A tryptophan stands midway along a helical stretch at the N-terminus of the target, a methyltransferase FkbM domain-containing protein from Bacteria candidate phyla. The binder is an 84-residue minibinder built from two helices. All structures and changes in binding described here are computed by a model, not measured.

Target: MIFYRIKRRYQRTAQWLTGFLRWHITVHMLRFRAMPIQNLNYYERKIYSQNREDGIINAIFTIIGTTNTYYVEFGAEDGKECNTRALLTQGWKGVLMDGDHENHTINLQKEFITSKKIEALFHKNAVPKEPDLLSIDIDGNDYWVWNEIKHYHPRVVIVEYNACLPYEPAVTIPYKEDFVWDKTDYYGASLSALVKLGKAKGYTLVATDSRGVNAFFIRNDIAASHFIMHPPEKLYRSAQTPGSFGGHPKDTKKRTWVAV

Starting binder: MTELERLLKELKEYNEKMFKEVMDNATEHFMKAIRKIQEKHGGEKAEEFVKESIKFFIELYEGAKKFWEKFYKENVKELIEFFQ

Predicted complex (target, then binder):
Amino acid sequence: MIFYRIKRRYQRTAQWLTGFLRWHITVHMLRFRAMPIQNLNYYERKIYSQNREDGIINAIFTIIGTTNTYYVEFGAEDGKECNTRALLTQGWKGVLMDGDHENHTINLQKEFITSKKIEALFHKNAVPKEPDLLSIDIDGNDYWVWNEIKHYHPRVVIVEYNACLPYEPAVTIPYKEDFVWDKTDYYGASLSALVKLGKAKGYTLVATDSRGVNAFFIRNDIAASHFIMHPPEKLYRSAQTPGSFGGHPKDTKKRTWVAV
Amino acid sequence: MTELERLLKELKEYNEKMFKEVMDNATEHFMKAIRKIQEKHGGEKAEEFVKESIKFFIELYEGAKKFWEKFYKENVKELIEFFQ
Repeated sequence: MIFYRIKRRYQRTAQWLTGFLRWHITVHMLRFRAMPIQNLNYYERKIYSQNREDGIINAIFTIIGTTNTYYVEFGAEDGKECNTRALLTQGWKGVLMDGDHENHTINLQKEFITSKKIEALFHKNAVPKEPDLLSIDIDGNDYWVWNEIKHYHPRVVIVEYNACLPYEPAVTIPYKEDFVWDKTDYYGASLSALVKLGKAKGYTLVATDSRGVNAFFIRNDIAASHFIMHPPEKLYRSAQTPGSFGGHPKDTKKRTWVAV
Repeated sequence: MTELERLLKELKEYNEKMFKEVMDNATEHFMKAIRKIQEKHGGEKAEEFVKESIKFFIELYEGAKKFWEKFYKENVKELIEFFQ
């Protein structure tokens, strides 16, 4: 059956190459504004990132341009499938933080992120006042950590939302410094809570990934010159969306939510 | 060897069909893009787009050709060793 194995291997490889070619053609067209910029999900592509965020991130920075090419990522785990790994291979610089992992070759620091520590950690790592990208995925206090970043103004913010929650009401878990996610639907914040926070901080929601995990925000001064504003609820993706990775078992502990 | 010749013919035909599909789709988008850029940004920008796109597609074609040459060398070697 060697011929059948080679034929099947060829077909899988050809499918991959077709996607690779189409992606490069798409990026070329986007550079000249010949492709749509209103649906960033057209550009989804996995290079390293778990939910094909790499393509959305690349499309955003193709549209808005880069400045310092500096990133910060919280909750990067081991850095293998994080949102910023592809940017490192493209010559960006940055700092990664995770509560359980460290790797000095990629500047991944073992830090348990709290709202009290966040700006001190930015200062310690000489983070620019306006880094190109901030990514937050800490499975709990995401809303509160973003809320406490008051003296840094990232151009793009990626933050995990809870797709198990409906878009409304705007709720988050209470802040708890030692919160550890128990892999239920009790974590983080509803998308509307993050949209309200983003609006208060001067950010516009421009996308969610097709797997219902991350929300992508662009700072208003940048978004206004590149994007048409759409109602944020149109970008909401629930855990019931086909292909979602945002679904989790229901919390049985009847824990409370905070209205924001 | 008849089975080998059939396999190689099938792989060649599949590769040609797949590349044609990608290029036909790209050409369709390219023609639409020229009109859109000319309407929004003027003829000078549309001309720039055409010139840069020709360079881009030539490079893309050469890259795909090299990729398939590598694939054939790596996978045909396994088949040749089987028959030796």

## Trial 1

Binder Leu11 to Gly with Glu52 to Tyr comes out behind the starting design in the prediction. Neither design adopts a reliable pose, so contacts cannot explain the difference, although glycine generally destabilizes helices. The starting design remains the running best.

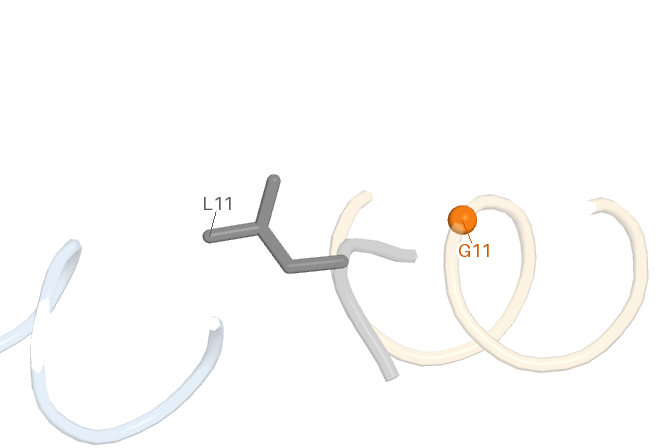
Leu11 to Gly in superimposed designs, with no target residue near enough to draw; close-ups show old side chains in gray, new ones in orange and target residues in blue. Only one of the repeated predictions is pictured each time, with dashes for its possible hydrogen bonds; a bond that most other predictions lack is treated as absent in the text.

## Trial 2

With binder Glu10 to Lys and Phe82 to Ala, predicted affinity increases. A defined pose emerges, yet neither new residue touches the target consistently, leaving the gain unexplained by direct contacts. Both substitutions enter the running best.

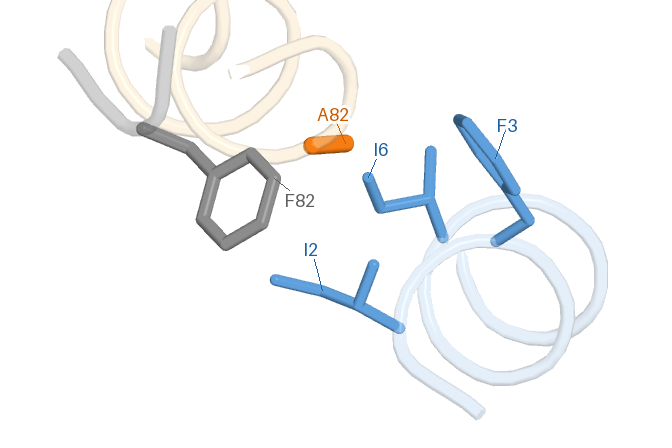
Phe82 to Ala in superimposed designs, with target Ile2, Phe3 and Ile6.

## Trial 3

Binder Leu11 to Gln and Glu78 to Asp decrease predicted affinity sharply. In the running best, Leu11 on the first helix rests against target Tyr10, while Glu78 on the second has no stable partner. The variant has no dependable pose. Polar glutamine may suit the aromatic ring less well than leucine, and the pair is dropped.

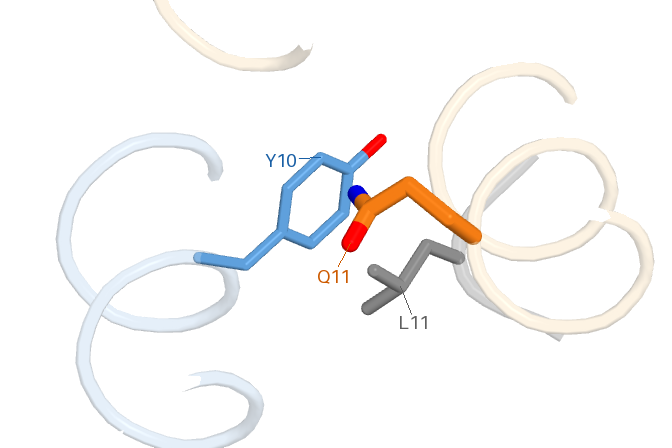
Leu11 to Gln overlaid on the earlier pose, with target Tyr10.

## Trial 4

Binder Phe67 to Leu with Leu79 to Trp falls behind in the prediction. On the second helix, Phe67 covers target Thr13, Trp16 and Leu17, and Leu79 meets target Ile6. After substitution the pose is uncertain. Leucine may cover too little, or tryptophan may crowd its site; neither is kept.

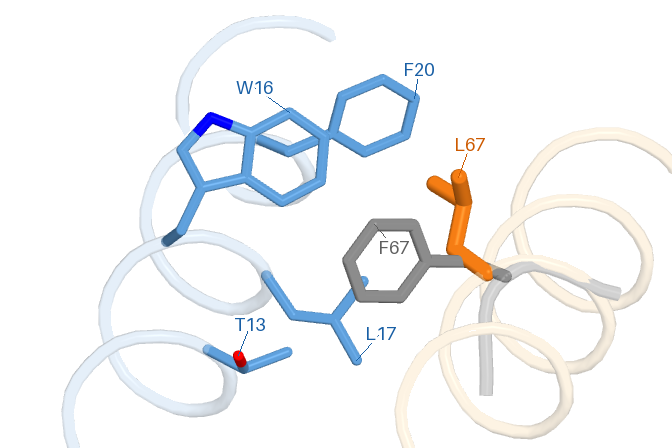
Phe67 to Leu, with target Thr13, Trp16, Leu17 and Phe20.

## Trial 5

Binder Glu48 to Asp and Phe83 to Asn leave predicted affinity essentially unchanged. Their respective contacts with target Phe32 and Phe3 disappear, while binder Asn15 gains a backbone hydrogen bond with target Tyr10. The lost contacts may be peripheral or offset by that bond. The running best stands.

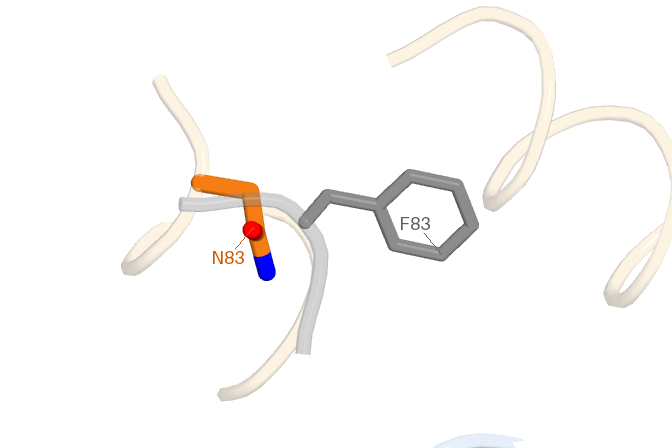
Phe83 to Asn in superimposed designs, with no target residue near enough to draw.

## Trial 6

Binder His29 to Phe with Phe56 to Trp comes out far ahead in the prediction. On the first helix, His29 only grazes target Met29, whereas Phe29 lies against target Arg22 and Ile25. On the second, Trp56 keeps its predecessor's contacts with target His24, Ile25 and His28, using a larger ring. Greater burial around Ile25 plausibly helps, though neither substitution can be credited alone.

Elsewhere, binder Lys10 and Tyr14 reach target Phe3 and Lys7, and binder Asn15 hydrogen-bonds to target Tyr10. Binder Phe19 loses target Leu21, and binder Val22 loses target Thr18 and Arg22. Both substitutions are carried forward.

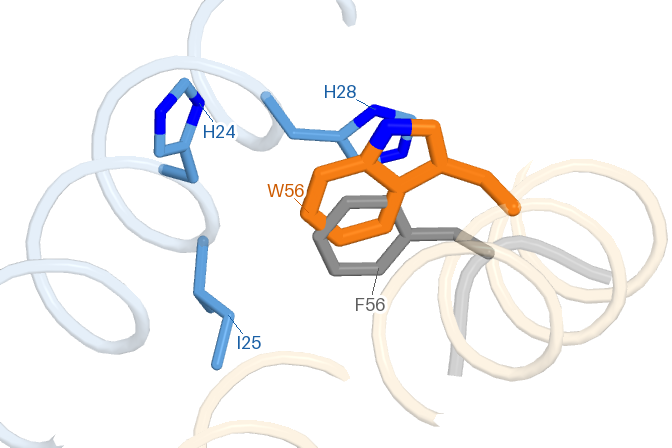
Phe56 to Trp, with target His24, Ile25 and His28.

## Trial 7

After binder Lys10 to Ser and Ala33 to Phe, predicted affinity decreases steeply. Lys10 originally leans on target Phe3 and Ala33 on target Met29, but the variant cannot be placed reliably. A bulky ring may not fit where alanine sits, and serine has little reach. Both are discarded.

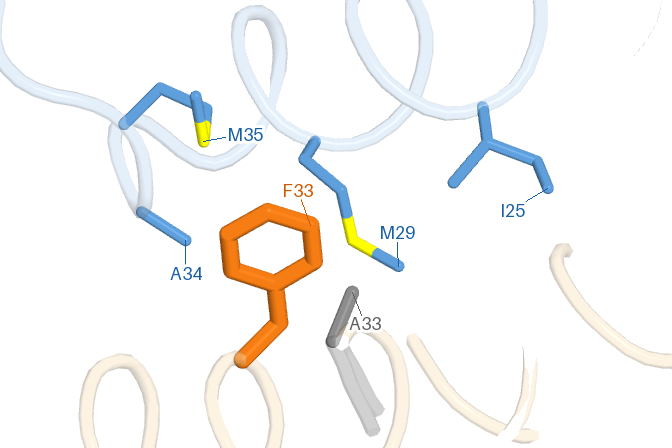
Ala33 to Phe, with target Ile25, Met29, Ala34 and Met35.

## Trial 8

Binder Ala26 to Asp with Phe29 to Leu lands far behind in the prediction. In the running best, Ala26 nestles against target Leu21 and Phe29 against target Arg22 and Ile25; the variant lacks a settled pose. Burying a carboxylate beside leucine is a likely cost, and the smaller residue at 29 could contribute. Neither is retained.

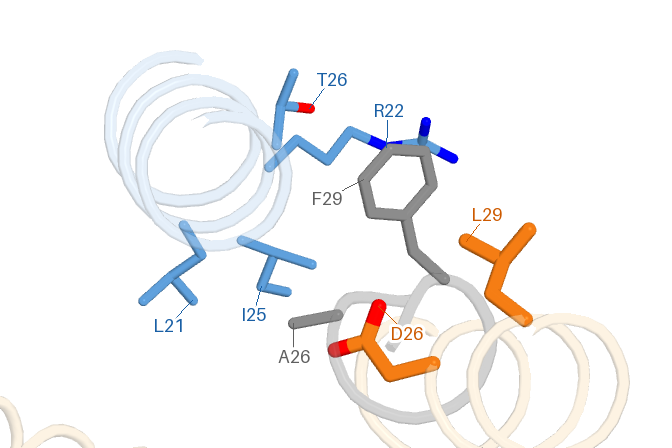
Ala26 to Asp and Phe29 to Leu overlaid on the earlier pose, with target Leu21, Arg22, Ile25 and Thr26.

## Trial 9

Predicted affinity holds about level with binder Phe29 to Leu and Ile37 to Lys. Leu29 preserves the contacts with target Arg22 and Ile25, which points to Asp26 as the main problem in trial 8. Ile37 touches target Phe32, while Lys37 lies along both Met29 and Phe32 and hydrogen-bonds to their backbone. These gains may offset losses from binder Asn25 to target Arg22 and binder Ala64 to target Leu21. The running best is unchanged.

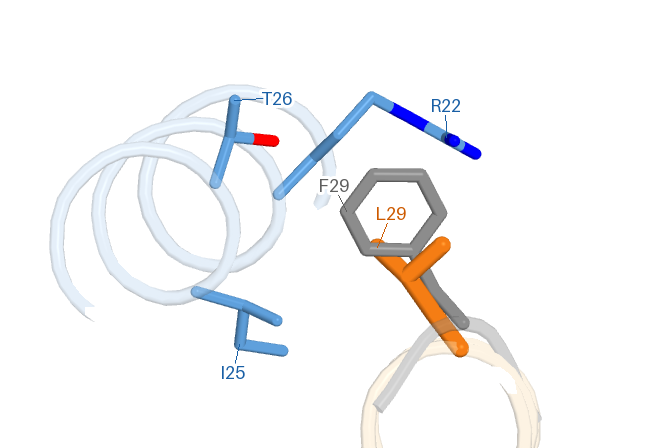
Phe29 to Leu, with target Arg22, Ile25 and Thr26.

## Trial 10

Binder Phe29 to Tyr with Leu79 to Ile roughly ties in the prediction. Tyr29 keeps target Arg22 and Ile25 and adds a hydrogen bond to Thr26. Ile79 keeps target Ile6 but loses Ile2, as do binder Glu78 and Ala82. Gains in the middle of the site may balance this loosening at its end. The pair is not adopted.

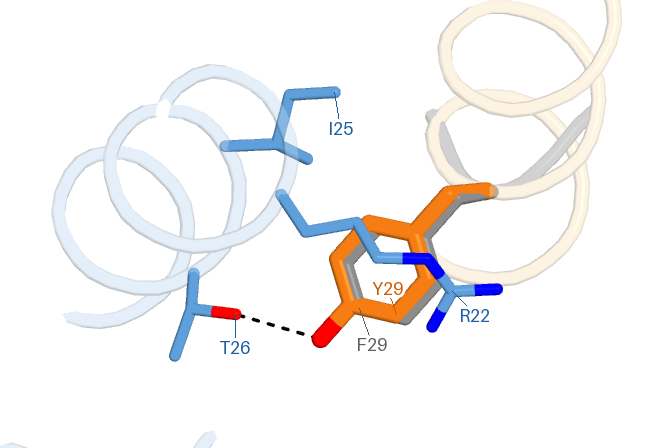
Phe29 to Tyr, with target Arg22, Ile25 and Thr26.

## Trial 11

Binder Asn25 to Thr and His41 to Arg bring a large decrease in predicted affinity. Beforehand, Asn25 hydrogen-bonds to target Arg22, and His41, in the binder's loop, touches target Phe32 and Ala34. Afterwards no clear pose remains. Branched threonine may disturb the helix, or charged arginine may suit the nonpolar loop patch poorly. Both are set aside.

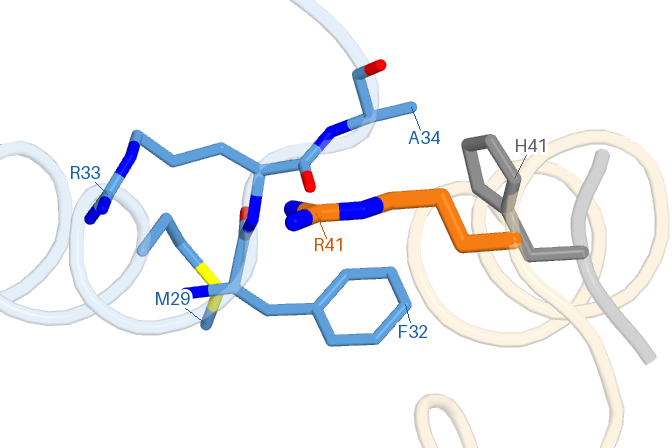
His41 to Arg overlaid on the earlier pose, with target Met29, Phe32, Arg33 and Ala34.

## Trial 12

Binder Ala33 to Gly with His41 to Met comes out ahead in the prediction. Gly33 only brushes target Met29, where alanine sat snugly, and Met41 retains target Phe32 and Ala34. No new partner explains the gain, but flexible, nonpolar methionine may fit this patch better than histidine or arginine. Both substitutions join the running best.

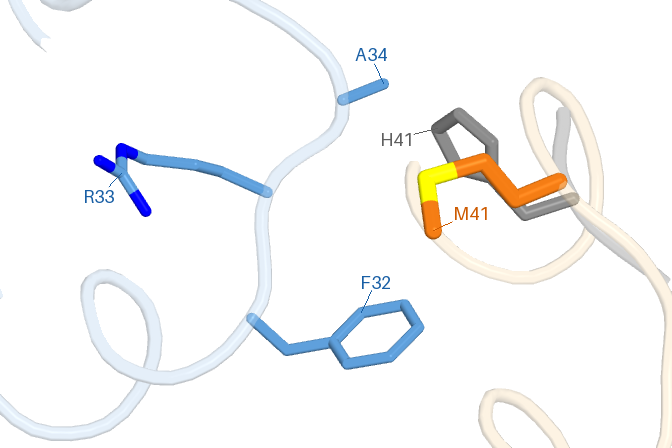
His41 to Met, with target Phe32, Arg33 and Ala34.

## Trial 13

Binder Asn25 to Asp and Ile54 to Arg make little difference to predicted affinity. The hydrogen bond to target Arg22 becomes a salt bridge, position 54 stays free of lasting target contact, and binder Ala64 loses target Leu17. The charge pair may barely repay the cost of shedding water. The running best stays.

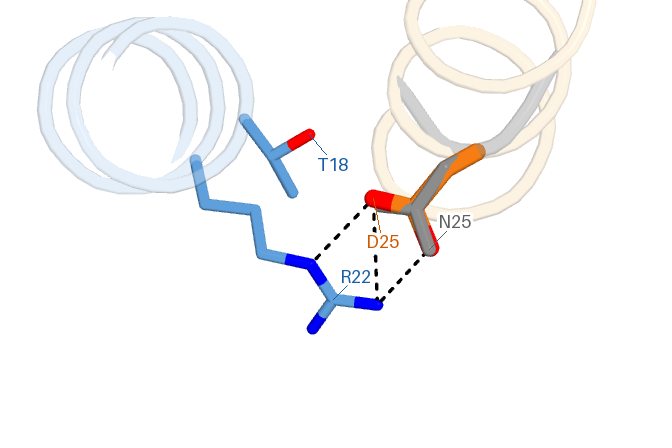
Asn25 to Asp in superimposed designs, with target Thr18 and Arg22.

## Trial 14

Predicted affinity decreases with binder Phe49 to Ala and Phe71 to Arg, both on the second helix. Phe49 spans target His28, Met29, Arg31 and Phe32, while alanine reaches only Phe32. Phe71 covers target Arg9, Tyr10 and Thr13, while arginine merely skims Thr13. Lost aromatic packing probably outweighs a new hydrogen bond from binder Tyr14 to target Gln11. Both phenylalanines stay.

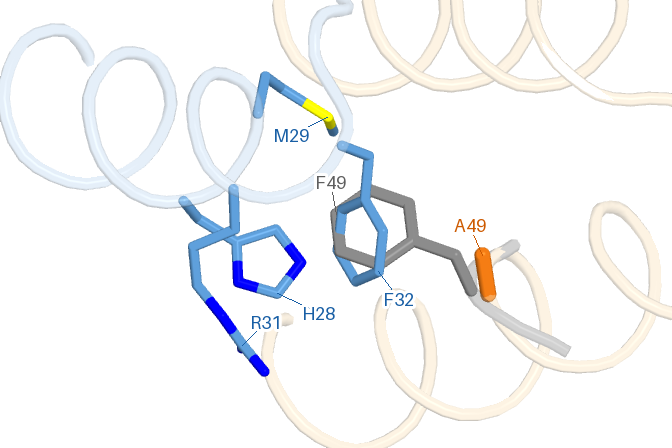
Phe49 to Ala, with target His28, Met29, Arg31 and Phe32.

## Trial 15

Binder Lys36 to Glu with Gln38 to Glu finishes about even in the prediction. Neither first-helix position engages the target steadily before or after. Added negative charge here brings no evident benefit despite the target's nearby arginines, and the pair is not kept.

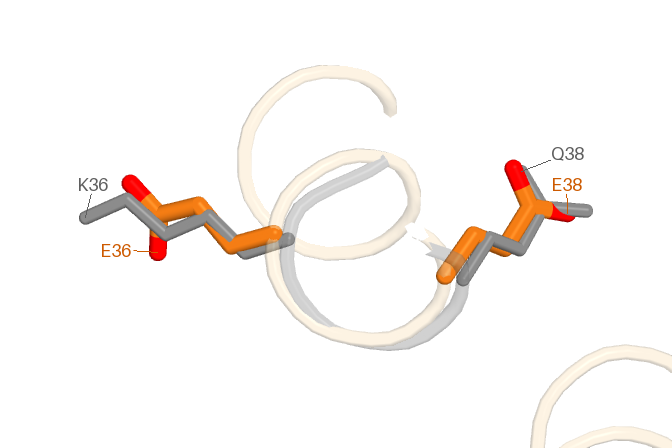
Lys36 to Glu and Gln38 to Glu, with no target residue near enough to draw.

## Trial 16

With binder Lys10 to Glu and Met18 to Ile, predicted affinity scarcely moves. Glu10 still touches target Phe3 and adds a salt bridge to Lys7. Met18 packs against target Tyr10 and Gln11, whereas Ile18 only grazes these and Ala14. The effects may cancel, and the running best is retained.

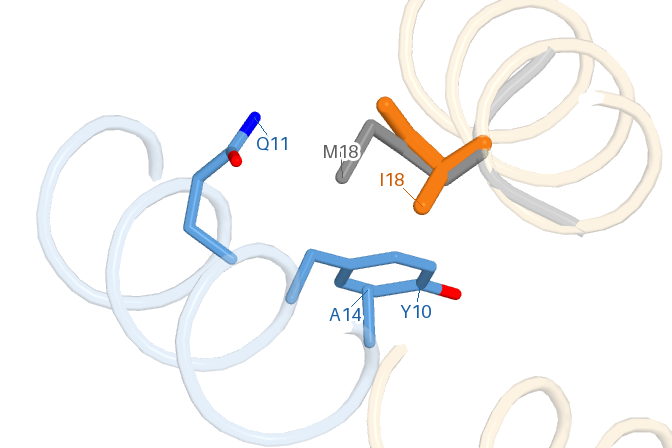
Met18 to Ile, with target Tyr10, Gln11 and Ala14.

## The best design and its interface

The best design comes from trial 12 and carries Glu10 to Lys, His29 to Phe, Ala33 to Gly, His41 to Met, Phe56 to Trp and Phe82 to Ala. Its interface is confidently modelled, and its predicted affinity is far above that of the start.

Best binder: MTELERLLKKLKEYNEKMFKEVMDNATEFFMKGIRKIQEKMGGEKAEEFVKESIKWFIELYEGAKKFWEKFYKENVKELIEAFQ

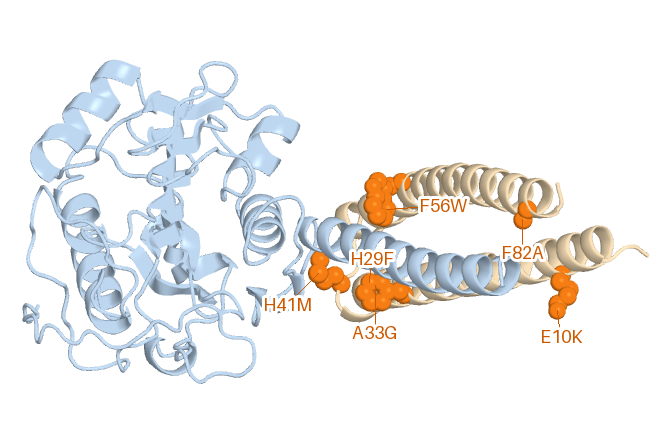
The final complex, with the target in pale blue, the binder in pale orange and side chains differing from the start as orange spheres.

The predictions favor a long, mostly hydrophobic surface following the target from Ile2 to Ala34. Aromatic residues on the binder's second helix carry much of it: Phe49 at target His28 to Phe32, Trp56 at His24, Ile25 and His28, Phe67 at Thr13, Trp16 and Leu17, and Trp68 and Phe71 around Tyr10 and Thr13. On the first helix, the preference is for leucine at 11 against target Tyr10, a sizeable hydrophobic residue at 29 (Phe, Leu or Tyr) against Arg22 and Ile25, and small residues at 26 and 33 beside Leu21 and Met29. Methionine at loop position 41 suits target Phe32 and Ala34.

Polar contacts line this surface, including salt bridges from binder Glu52 to target Arg31 and from binder Glu78 to target Arg5 and Arg9, but variants adding further ones show no net predicted gain. Because all substitutions come in pairs, single-position preferences remain inferences. On that basis, the predictions disfavor charge at binder positions 26, 41 and 71, bulk at 33, glycine or glutamine at 11, and shrinking the aromatics at 49 and 67.